# Editing a nanobody against a SUKH-1 protein

The site on this Chitinophaga protein of the SMI1/KNR4 (SUKH-1) family poses a problem of mixed chemistry. Aromatic and aliphatic side chains lie among charged residues and exposed loop backbone, so a binder must cover nonpolar surface while leaving polar groups with partners. Every structure and binding effect described here is a computational prediction, not a measurement.

Target sequence: MNDLLKKLVSGLDQNPPLTEEQFHTILRDIPVNFPSDYLAYMKEFNGGEGVIGENGRYVRFWPFQELLEANEDYAVDKFAPGLFFIGSDGGDTAIGLKKEEGFFIEVPFIGMSDEEAVERGGTFTDLLIFLSR

Starting nanobody: EVQLVESGGGLVQAGGSLRLFCAASGFISNVIMDAWLRQAPGKRREWVALIQLNGRTAYADSVKDRFTISRDNAKNTVSLQMNSLKPEDTAIYFCARISSDPKPLWGQGTQVTVSS

In silico complex, binder last:
């Protein structure tokens, strides 16, 4: 993980990391081209919850082993088939990626669609910089 | 601690109808959608119907045009109208309430049995 990423997530809690085997098994089933800095974050901290940076927004990044079930529970494939969710702001906004491109997005939970998604960065670090402001 | 309670299950002949209800015992913040799922003996739990707070719905192909999900916001209840029931609809039916926390709140389930 790069030093800026580490600083931006320093205010988040952490989750128990997966074993390398568990992580690879789950990753094989997820239809997303994840940016490498997101994968590095998830390998080390497995998501987290808190404020990004010093005065940023509150976020919840879900544990890696929970991603597929969460996307099924929200029916993301039905309502927004081009998106994959990885977390939220703890309120009305989902945080995710475009499946093919790996660009990070925000989208409303209620009324979610591919069209309503707003791009927030091509890397996880770019997303975190946006959320930190 | 909030609980979901299902009701309206029972025994019905094929071609018949049932209406299931789901009530919450308290307030749940940041509700996104409600769902009905079912689990038949020896099978995995499967998604049946969803309704978002804005009224948008989705249905599994196996129940489309026969089942209707609806929400009564004043009563904080969700219902599932099941028409043209078939023996393959026999299952325990669960309601779920889904918030921005991805851990759904589940009911204990209600049995629906459709006889031929």
């Amino acid at each position: 993980m790069n030093d800026l990423l580490k600083k931006l997530v320093s205010g988040l809690d952490q989750n128990p990391p997966l074993t390398e085997e568990q992580f690879h098994t789950i990753l094989r089933d997820i239809p997303v081209n994840f940016p490498s800095d997101y994968l590095a974050y998830m390998k080390e901290f497995n998501g987290g919850e808190g404020v990004i940076g010093e005065n940023g927004r509150y976020v919840r990044f879900w544990p890696f082993q929970e991603l597929l079930e969460a996307n099924e529970d929200y029916a993301v494939d039905k309502f927004a088939p081009g998106l994959f969710f990885i977390g939220s702001d703890g309120g009305d906004t989902a945080i995710g990626l475009k499946k093919e491109e790996g660009f990070f997005i925000e989208v409303p939970f209620i009324g979610m669609s591919d069209e309503e998604a707003v791009e927030r960065g091509g890397t996880f670090t770019d997303l975190l910089i946006f959320l930190s402001r | 601690e909030v609980q979901l309670v299902e009701s309206g299950g029972g025994l019905v002949q094929a071609g018949g109808s049932l209406r299931l209800f789901c009530a919450a015992s308290g307030f749940i913040s940041n509700v996104i959608m409600d769902a009905w799922l079912r689990q038949a003996p020896g099978k995995r739990r499967e998604w049946v119907a969803l309704i978002q707070l804005n009224g948008r719905t989705a249905y599994a192909d196996s129940v489309k045009d026969r089942f209707t999900i609806s929400r009564d916001n004043a009563k904080n209840t969700v219902s599932l109208q099941m028409n043209s029931l078939k023996p393959e609809d026999t299952a325990i039916y669960f309601c779920a309430r889904i918030s921005s926390d991805p851990k759904p709140l589940w009911g204990q389930g209600t049995q629906v049995t459709v006889s031929s």

Numbering is sequential along each chain and follows no antibody scheme. Initially, the binder's CDR1 and CDR3 loops gather around target Tyr74, while CDR2 meets target Phe79 and Ile110. Each step edits the parent sequence, meaning the best binder so far, and is compared with it.

## 1. Positions 54 and 101

Our model estimates that changing asparagine 54 to isoleucine and aspartate 101 to tryptophan diminishes binding. In the parent sequence, CDR2 Asn54 rests against target Ile110, and CDR3 Asp101 grazes target Arg60 and Tyr74. Both edits replace polar groups with hydrophobic bulk, but no reliable structure emerges to explain the loss. Neither is kept.

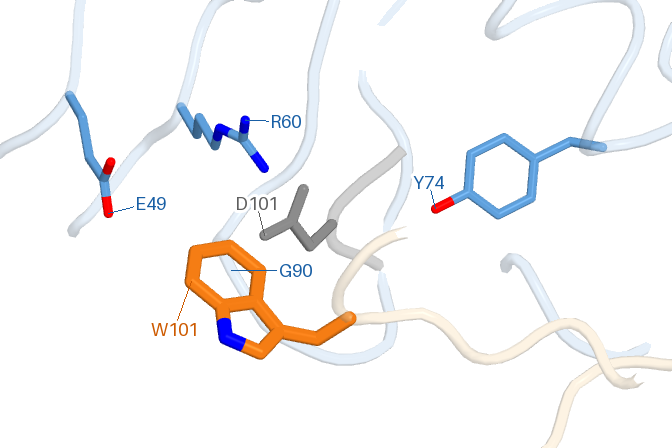
Aspartate 101 to tryptophan, with the old side chain gray, the new one orange, and target Glu49, Arg60, Tyr74 and Gly90 blue. These views use one predicted model apiece and draw its polar contacts as dashes; a bond that most other predictions lack is treated as absent in the text.

## 2. Positions 33 and 54

The likely effect of changing methionine 33 to leucine and asparagine 54 to tryptophan is that predicted binding gets much weaker. Met33 in CDR1 originally lies against target Tyr74. Branched leucine may fit that ring poorly, or tryptophan may crowd target Ile110, though the variant cannot be placed with confidence. The parent sequence stands.

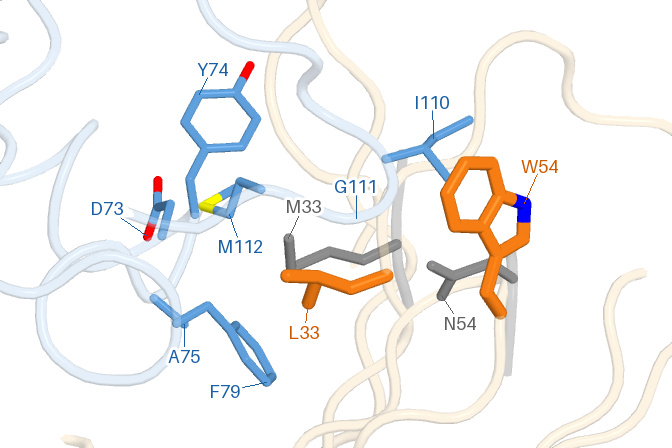
Methionine 33 to leucine and asparagine 54 to tryptophan, with target Tyr74, Phe79 and Ile110.

## 3. Positions 32 and 54

Changing isoleucine 32 to valine and asparagine 54 to aspartate lowers predicted affinity. Valine shortens a CDR1 side chain that touches target Tyr74 and Phe109, while aspartate puts a charge where the binder meets nonpolar target Ile110. Either could be costly, but the new arrangement is uncertain. Both edits are dropped.

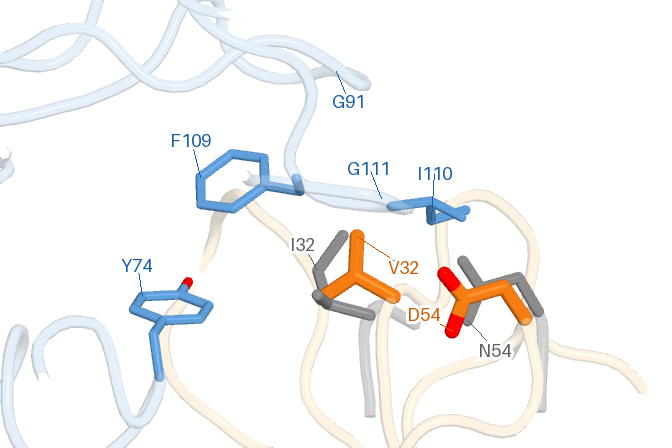
Isoleucine 32 to valine and asparagine 54 to aspartate, with target Tyr74, Phe109 and Ile110.

## 4. Positions 32 and 54

Our model estimates that changing isoleucine 32 to threonine and asparagine 54 to proline greatly diminishes binding, and the pair is discarded. Without a dependable structure, the reasons are conjectural: threonine brings a hydroxyl toward the target's aromatic rings, and proline may distort CDR2.

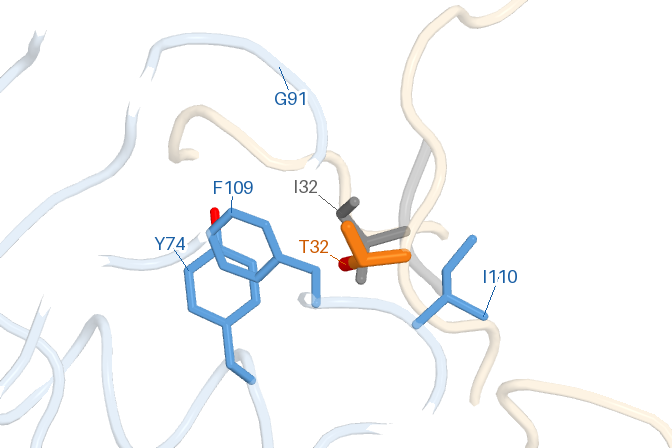
Isoleucine 32 to threonine, with target Tyr74, Phe109 and Ile110.

## 5. Positions 98 and 101

Changing isoleucine 98 to leucine and aspartate 101 to valine is expected to leave binding about the same. In CDR3, Leu98 preserves the contact with target Tyr74 and also reaches Asp73. Val101, like the aspartate, only brushes target Arg60 and Tyr74, suggesting that the charge contributes little here. The parent sequence is retained.

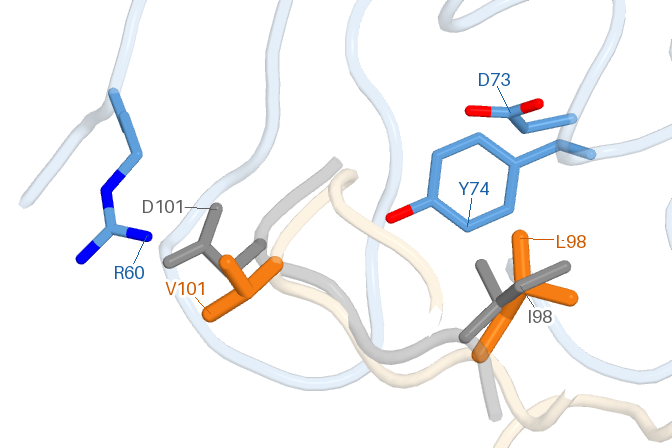
Isoleucine 98 to leucine and aspartate 101 to valine, with target Arg60, Asp73 and Tyr74.

## 6. Positions 98 and 100

Changing isoleucine 98 to histidine and serine 100 to asparagine lowers computed affinity. Binder Ser100 normally fits against target Gly91 and Phe109 and hydrogen-bonds to the Gly90 backbone. Asparagine may be too large there, or histidine may suit target Tyr74 less well. The new contacts are unresolved, and neither edit is kept.

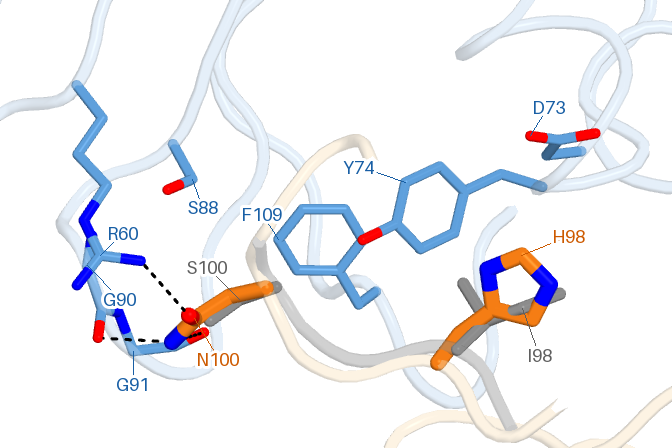
Serine 100 to asparagine and isoleucine 98 to histidine, with target Tyr74, Gly90, Gly91 and Phe109.

## 7. Positions 28 and 98

Our model estimates that changing isoleucine 28 to leucine and isoleucine 98 to tyrosine boosts binding. Position 28 in CDR1 has no persistent target contact before or after. Tyr98 lies against target Asp73, whereas isoleucine meets Tyr74. Binder Leu50 also gains target Phe79, while binder Pro104 leaves Asp73. A ring with a polar tip plausibly suits this partly acidic helix, although its effect is not isolated. Both edits enter the parent sequence.

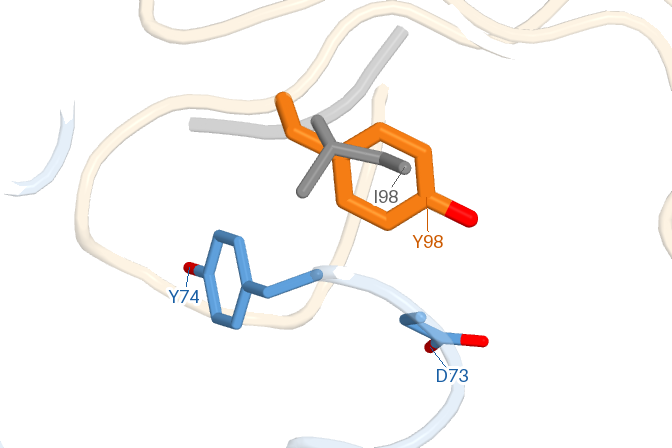
Isoleucine 98 to tyrosine, with target Asp73 and Tyr74.

## 8. Positions 32 and 56

The likely effect of changing isoleucine 32 to phenylalanine and arginine 56 to threonine is that modelled binding gets weaker. Position 32 extends from target Phe109 alone to Tyr74 and Ile110 as well, and CDR3 gains hydrogen bonds while its Pro102 loses packing. In CDR2, Thr56 gives up arginine's contacts with target Phe79 and Gly111 and its hydrogen bond to the Met112 backbone. These losses may outweigh the gains, and the pair is dropped.

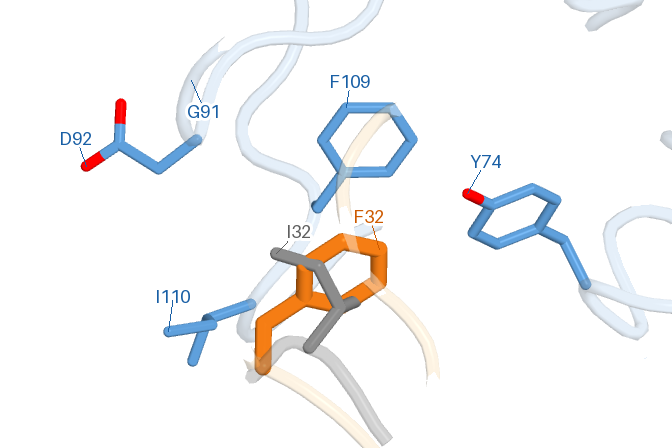
Isoleucine 32 to phenylalanine, with target Tyr74, Phe109 and Ile110.

## 9. Positions 32 and 98

Changing isoleucine 32 to valine and tyrosine 98 to tryptophan lowers predicted affinity, so neither is kept. Both new side chains add contact with target Tyr74, and valine also reaches Ile110. However, binder Pro102 loses Tyr74, and binder Ala58 loses target Lys78. This exchange does not clearly explain the decline.

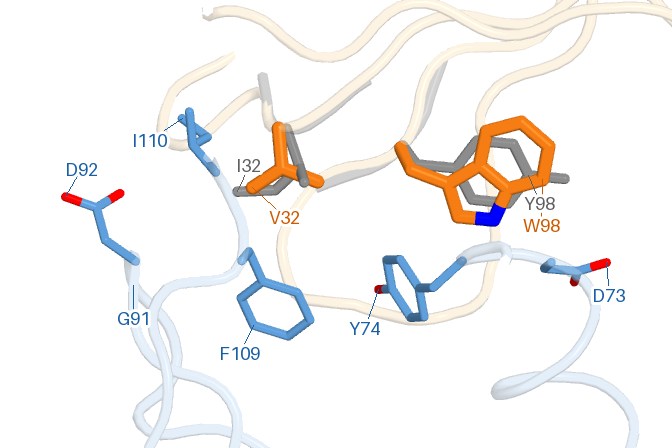
Isoleucine 32 to valine and tyrosine 98 to tryptophan, with target Asp73, Tyr74, Phe109 and Ile110.

## 10. Positions 54 and 59

Our model estimates that changing asparagine 54 to tyrosine and tyrosine 59 to isoleucine sharply diminishes binding. CDR2 Tyr59 only skims target Lys78 but may support the nanobody's own fold, and a ring at position 54 may crowd target Ile110. No trustworthy complex is available to distinguish these possibilities. The parent sequence stands.

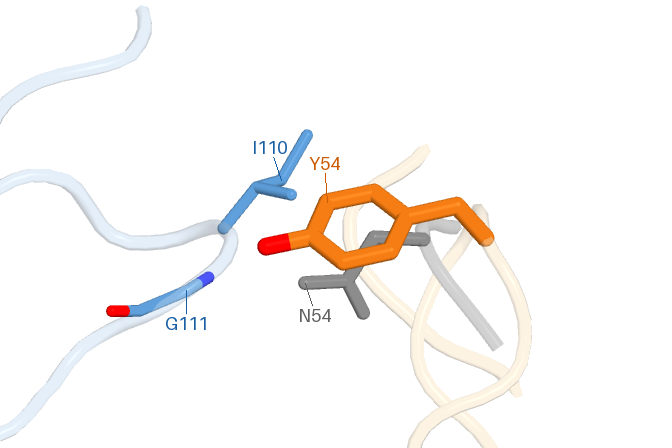
Asparagine 54 to tyrosine, with target Ile110 and Gly111.

## 11. Positions 32 and 56

Changing isoleucine 32 to valine and arginine 56 to asparagine is predicted to make binding neither stronger nor weaker. Val32 touches target Ile110 as well as Phe109. Asn56 loses target Gly111 and Met112 but, unlike threonine, holds Phe79. New hydrogen bonds from binder Asn30 and Tyr98 may offset losses here and elsewhere. The edits are not adopted, but tolerance of valine hints that its partner edits matter in steps 3 and 9.

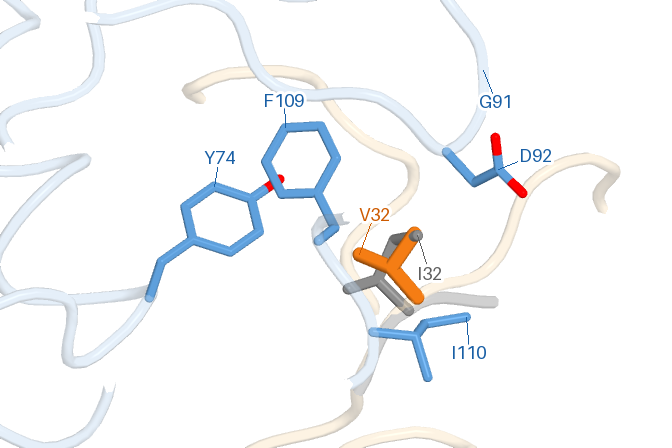
Isoleucine 32 to valine, with target Tyr74, Phe109 and Ile110.

## 12. Positions 52 and 56

Changing glutamine 52 to glutamate and arginine 56 to tyrosine greatly lowers expected affinity. CDR2 Gln52 lies on target Phe79 and hydrogen-bonds to the backbone of Phe109 and Gly111. Glutamate cannot donate to backbone carbonyls, and tyrosine may miss arginine's bond to target Met112. These remain inferences because the variant's placement is uncertain. Both edits are discarded.

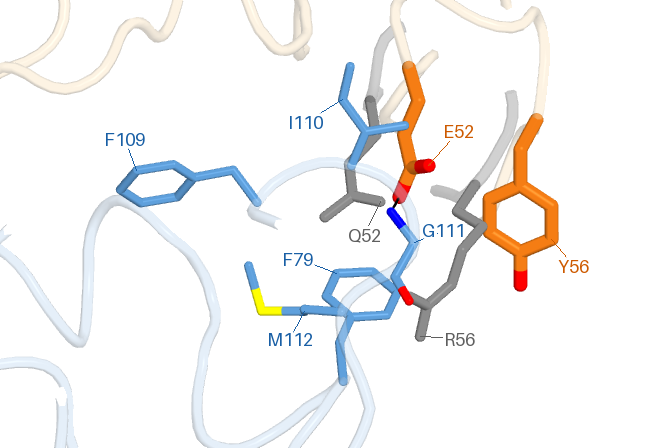
Glutamine 52 to glutamate and arginine 56 to tyrosine, with target Phe79, Phe109, Gly111 and Met112.

## 13. Positions 54 and 59

Our model estimates that changing asparagine 54 to isoleucine and tyrosine 59 to aspartate greatly diminishes binding. Ile54 still meets target Ile110, and Asp59 still only skims Lys78. Binder Gln52 loses its bond to the target Phe109 backbone, suggesting a shift in CDR2, but the contacts hardly explain so large a drop. Neither edit is kept.

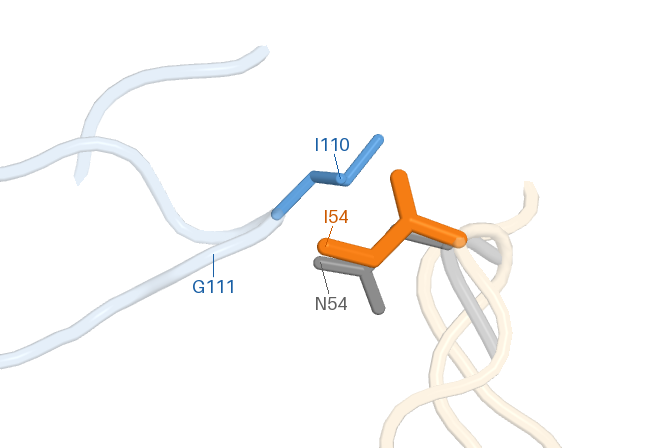
Asparagine 54 to isoleucine, with target Ile110 and Gly111.

## 14. Positions 52 and 100

The likely effect of changing glutamine 52 to tryptophan and serine 100 to threonine is that computed binding gets far weaker. Tryptophan removes the amide that bonds to the target backbone, and threonine adds a methyl where serine already touches target Gly90, Gly91 and Phe109. Crowding is plausible at either site, though no reliable structure shows it. The pair is dropped.

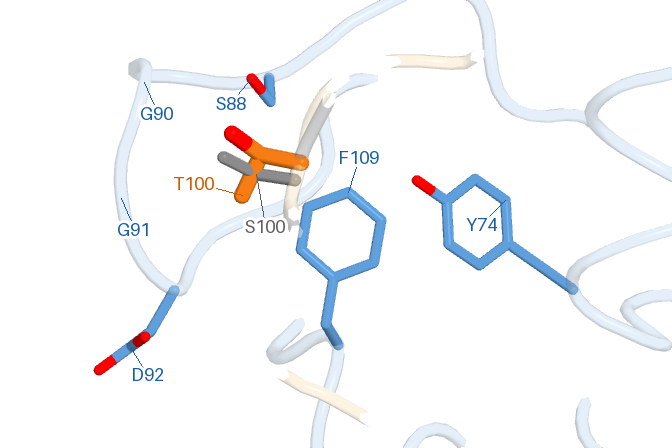
Serine 100 to threonine, with target Tyr74, Gly90, Gly91 and Phe109.

## 15. Positions 99 and 100

Changing serine 99 to threonine and serine 100 to glycine raises predicted affinity. Thr99 loses serine's backbone hydrogen bond to target Tyr74 and makes only glancing contact. Gly100 gives up target Gly90, Gly91 and Phe109, but its backbone keeps a bond to Tyr74 and adds others to Trp62 and Ser88. Binder Ile32 and the Asp101 backbone also engage Tyr74, although some packing is lost elsewhere. Glycine may let CDR3 settle closer, but the edits are not tested separately. Both are carried forward.

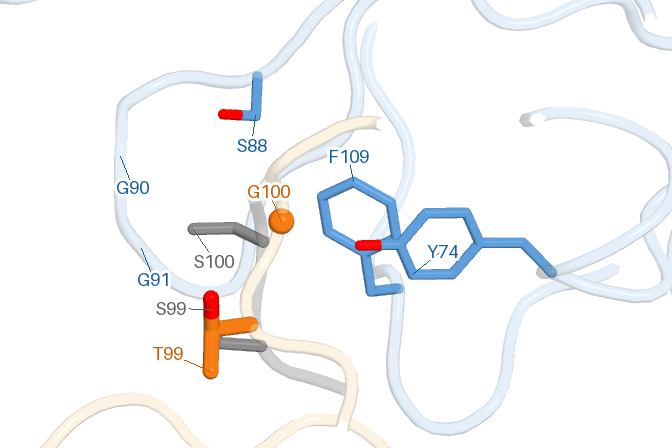
Serine 100 to glycine and serine 99 to threonine, with target Tyr74, Ser88, Gly90 and Phe109.

## 16. Positions 33 and 101

Our model estimates that changing methionine 33 to glutamine and aspartate 101 to glycine boosts binding. Gln33 stays against target Tyr74 and adds a hydrogen bond to the Asp73 backbone. Gly101 forfeits the salt bridge that aspartate now makes with target Arg60 but retains its backbone bond to Tyr74. In the binder framework, Trp47 gains a bond to the target Glu72 backbone, and Asp61 pairs with target Lys78. The added amide and a more flexible CDR3 may together reseat the binder. Both edits are kept.

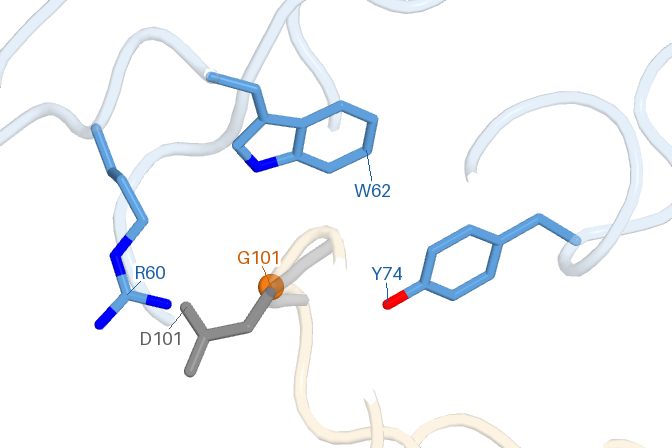
Aspartate 101 to glycine, with target Arg60, Trp62 and Tyr74.

## The resulting design and what the target favors

The best design comes from step 16 and is predicted to bind far better than the starting nanobody. It carries Leu28, Gln33, Tyr98, Thr99, Gly100 and Gly101.

Final sequence: EVQLVESGGGLVQAGGSLRLFCAASGFLSNVIQDAWLRQAPGKRREWVALIQLNGRTAYADSVKDRFTISRDNAKNTVSLQMNSLKPEDTAIYFCARYTGGPKPLWGQGTQVTVSS

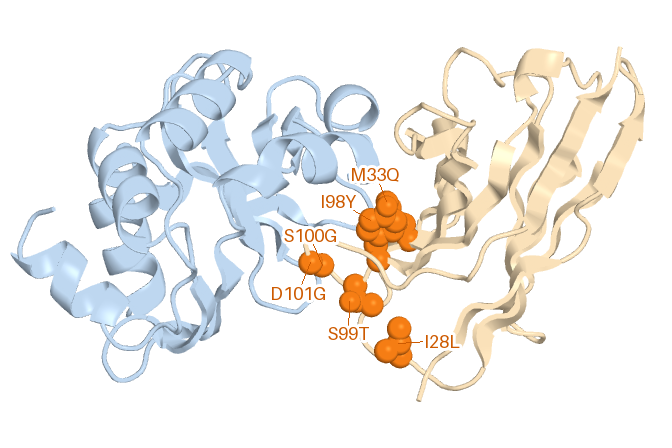
The whole final complex, with the target pale blue, the binder pale orange and side chains that differ from the start as orange spheres.

The predictions favor surrounding target Asp73 and Tyr74 with side chains that both pack and hydrogen-bond, as binder Gln33 and Tyr98 do, beside an aliphatic residue at position 32. They favor glycines at 100 and 101, where the binder's backbone does the bonding. In CDR2, they favor the amide of Gln52 facing the target's loop backbone, Leu53 and Asn54 against target Ile110, and a residue at 56 that reaches target Phe79. Framework Arg44 and Asp61 complement the charges of target Glu72 and Lys78, with binder Trp47 resting on both.

Because every edit is paired, warnings about single positions are tentative. The predictions argue against replacing binder Gln52, Asn54 or Tyr59, enlarging residue 100, or adding aromatic bulk merely to touch more of the target.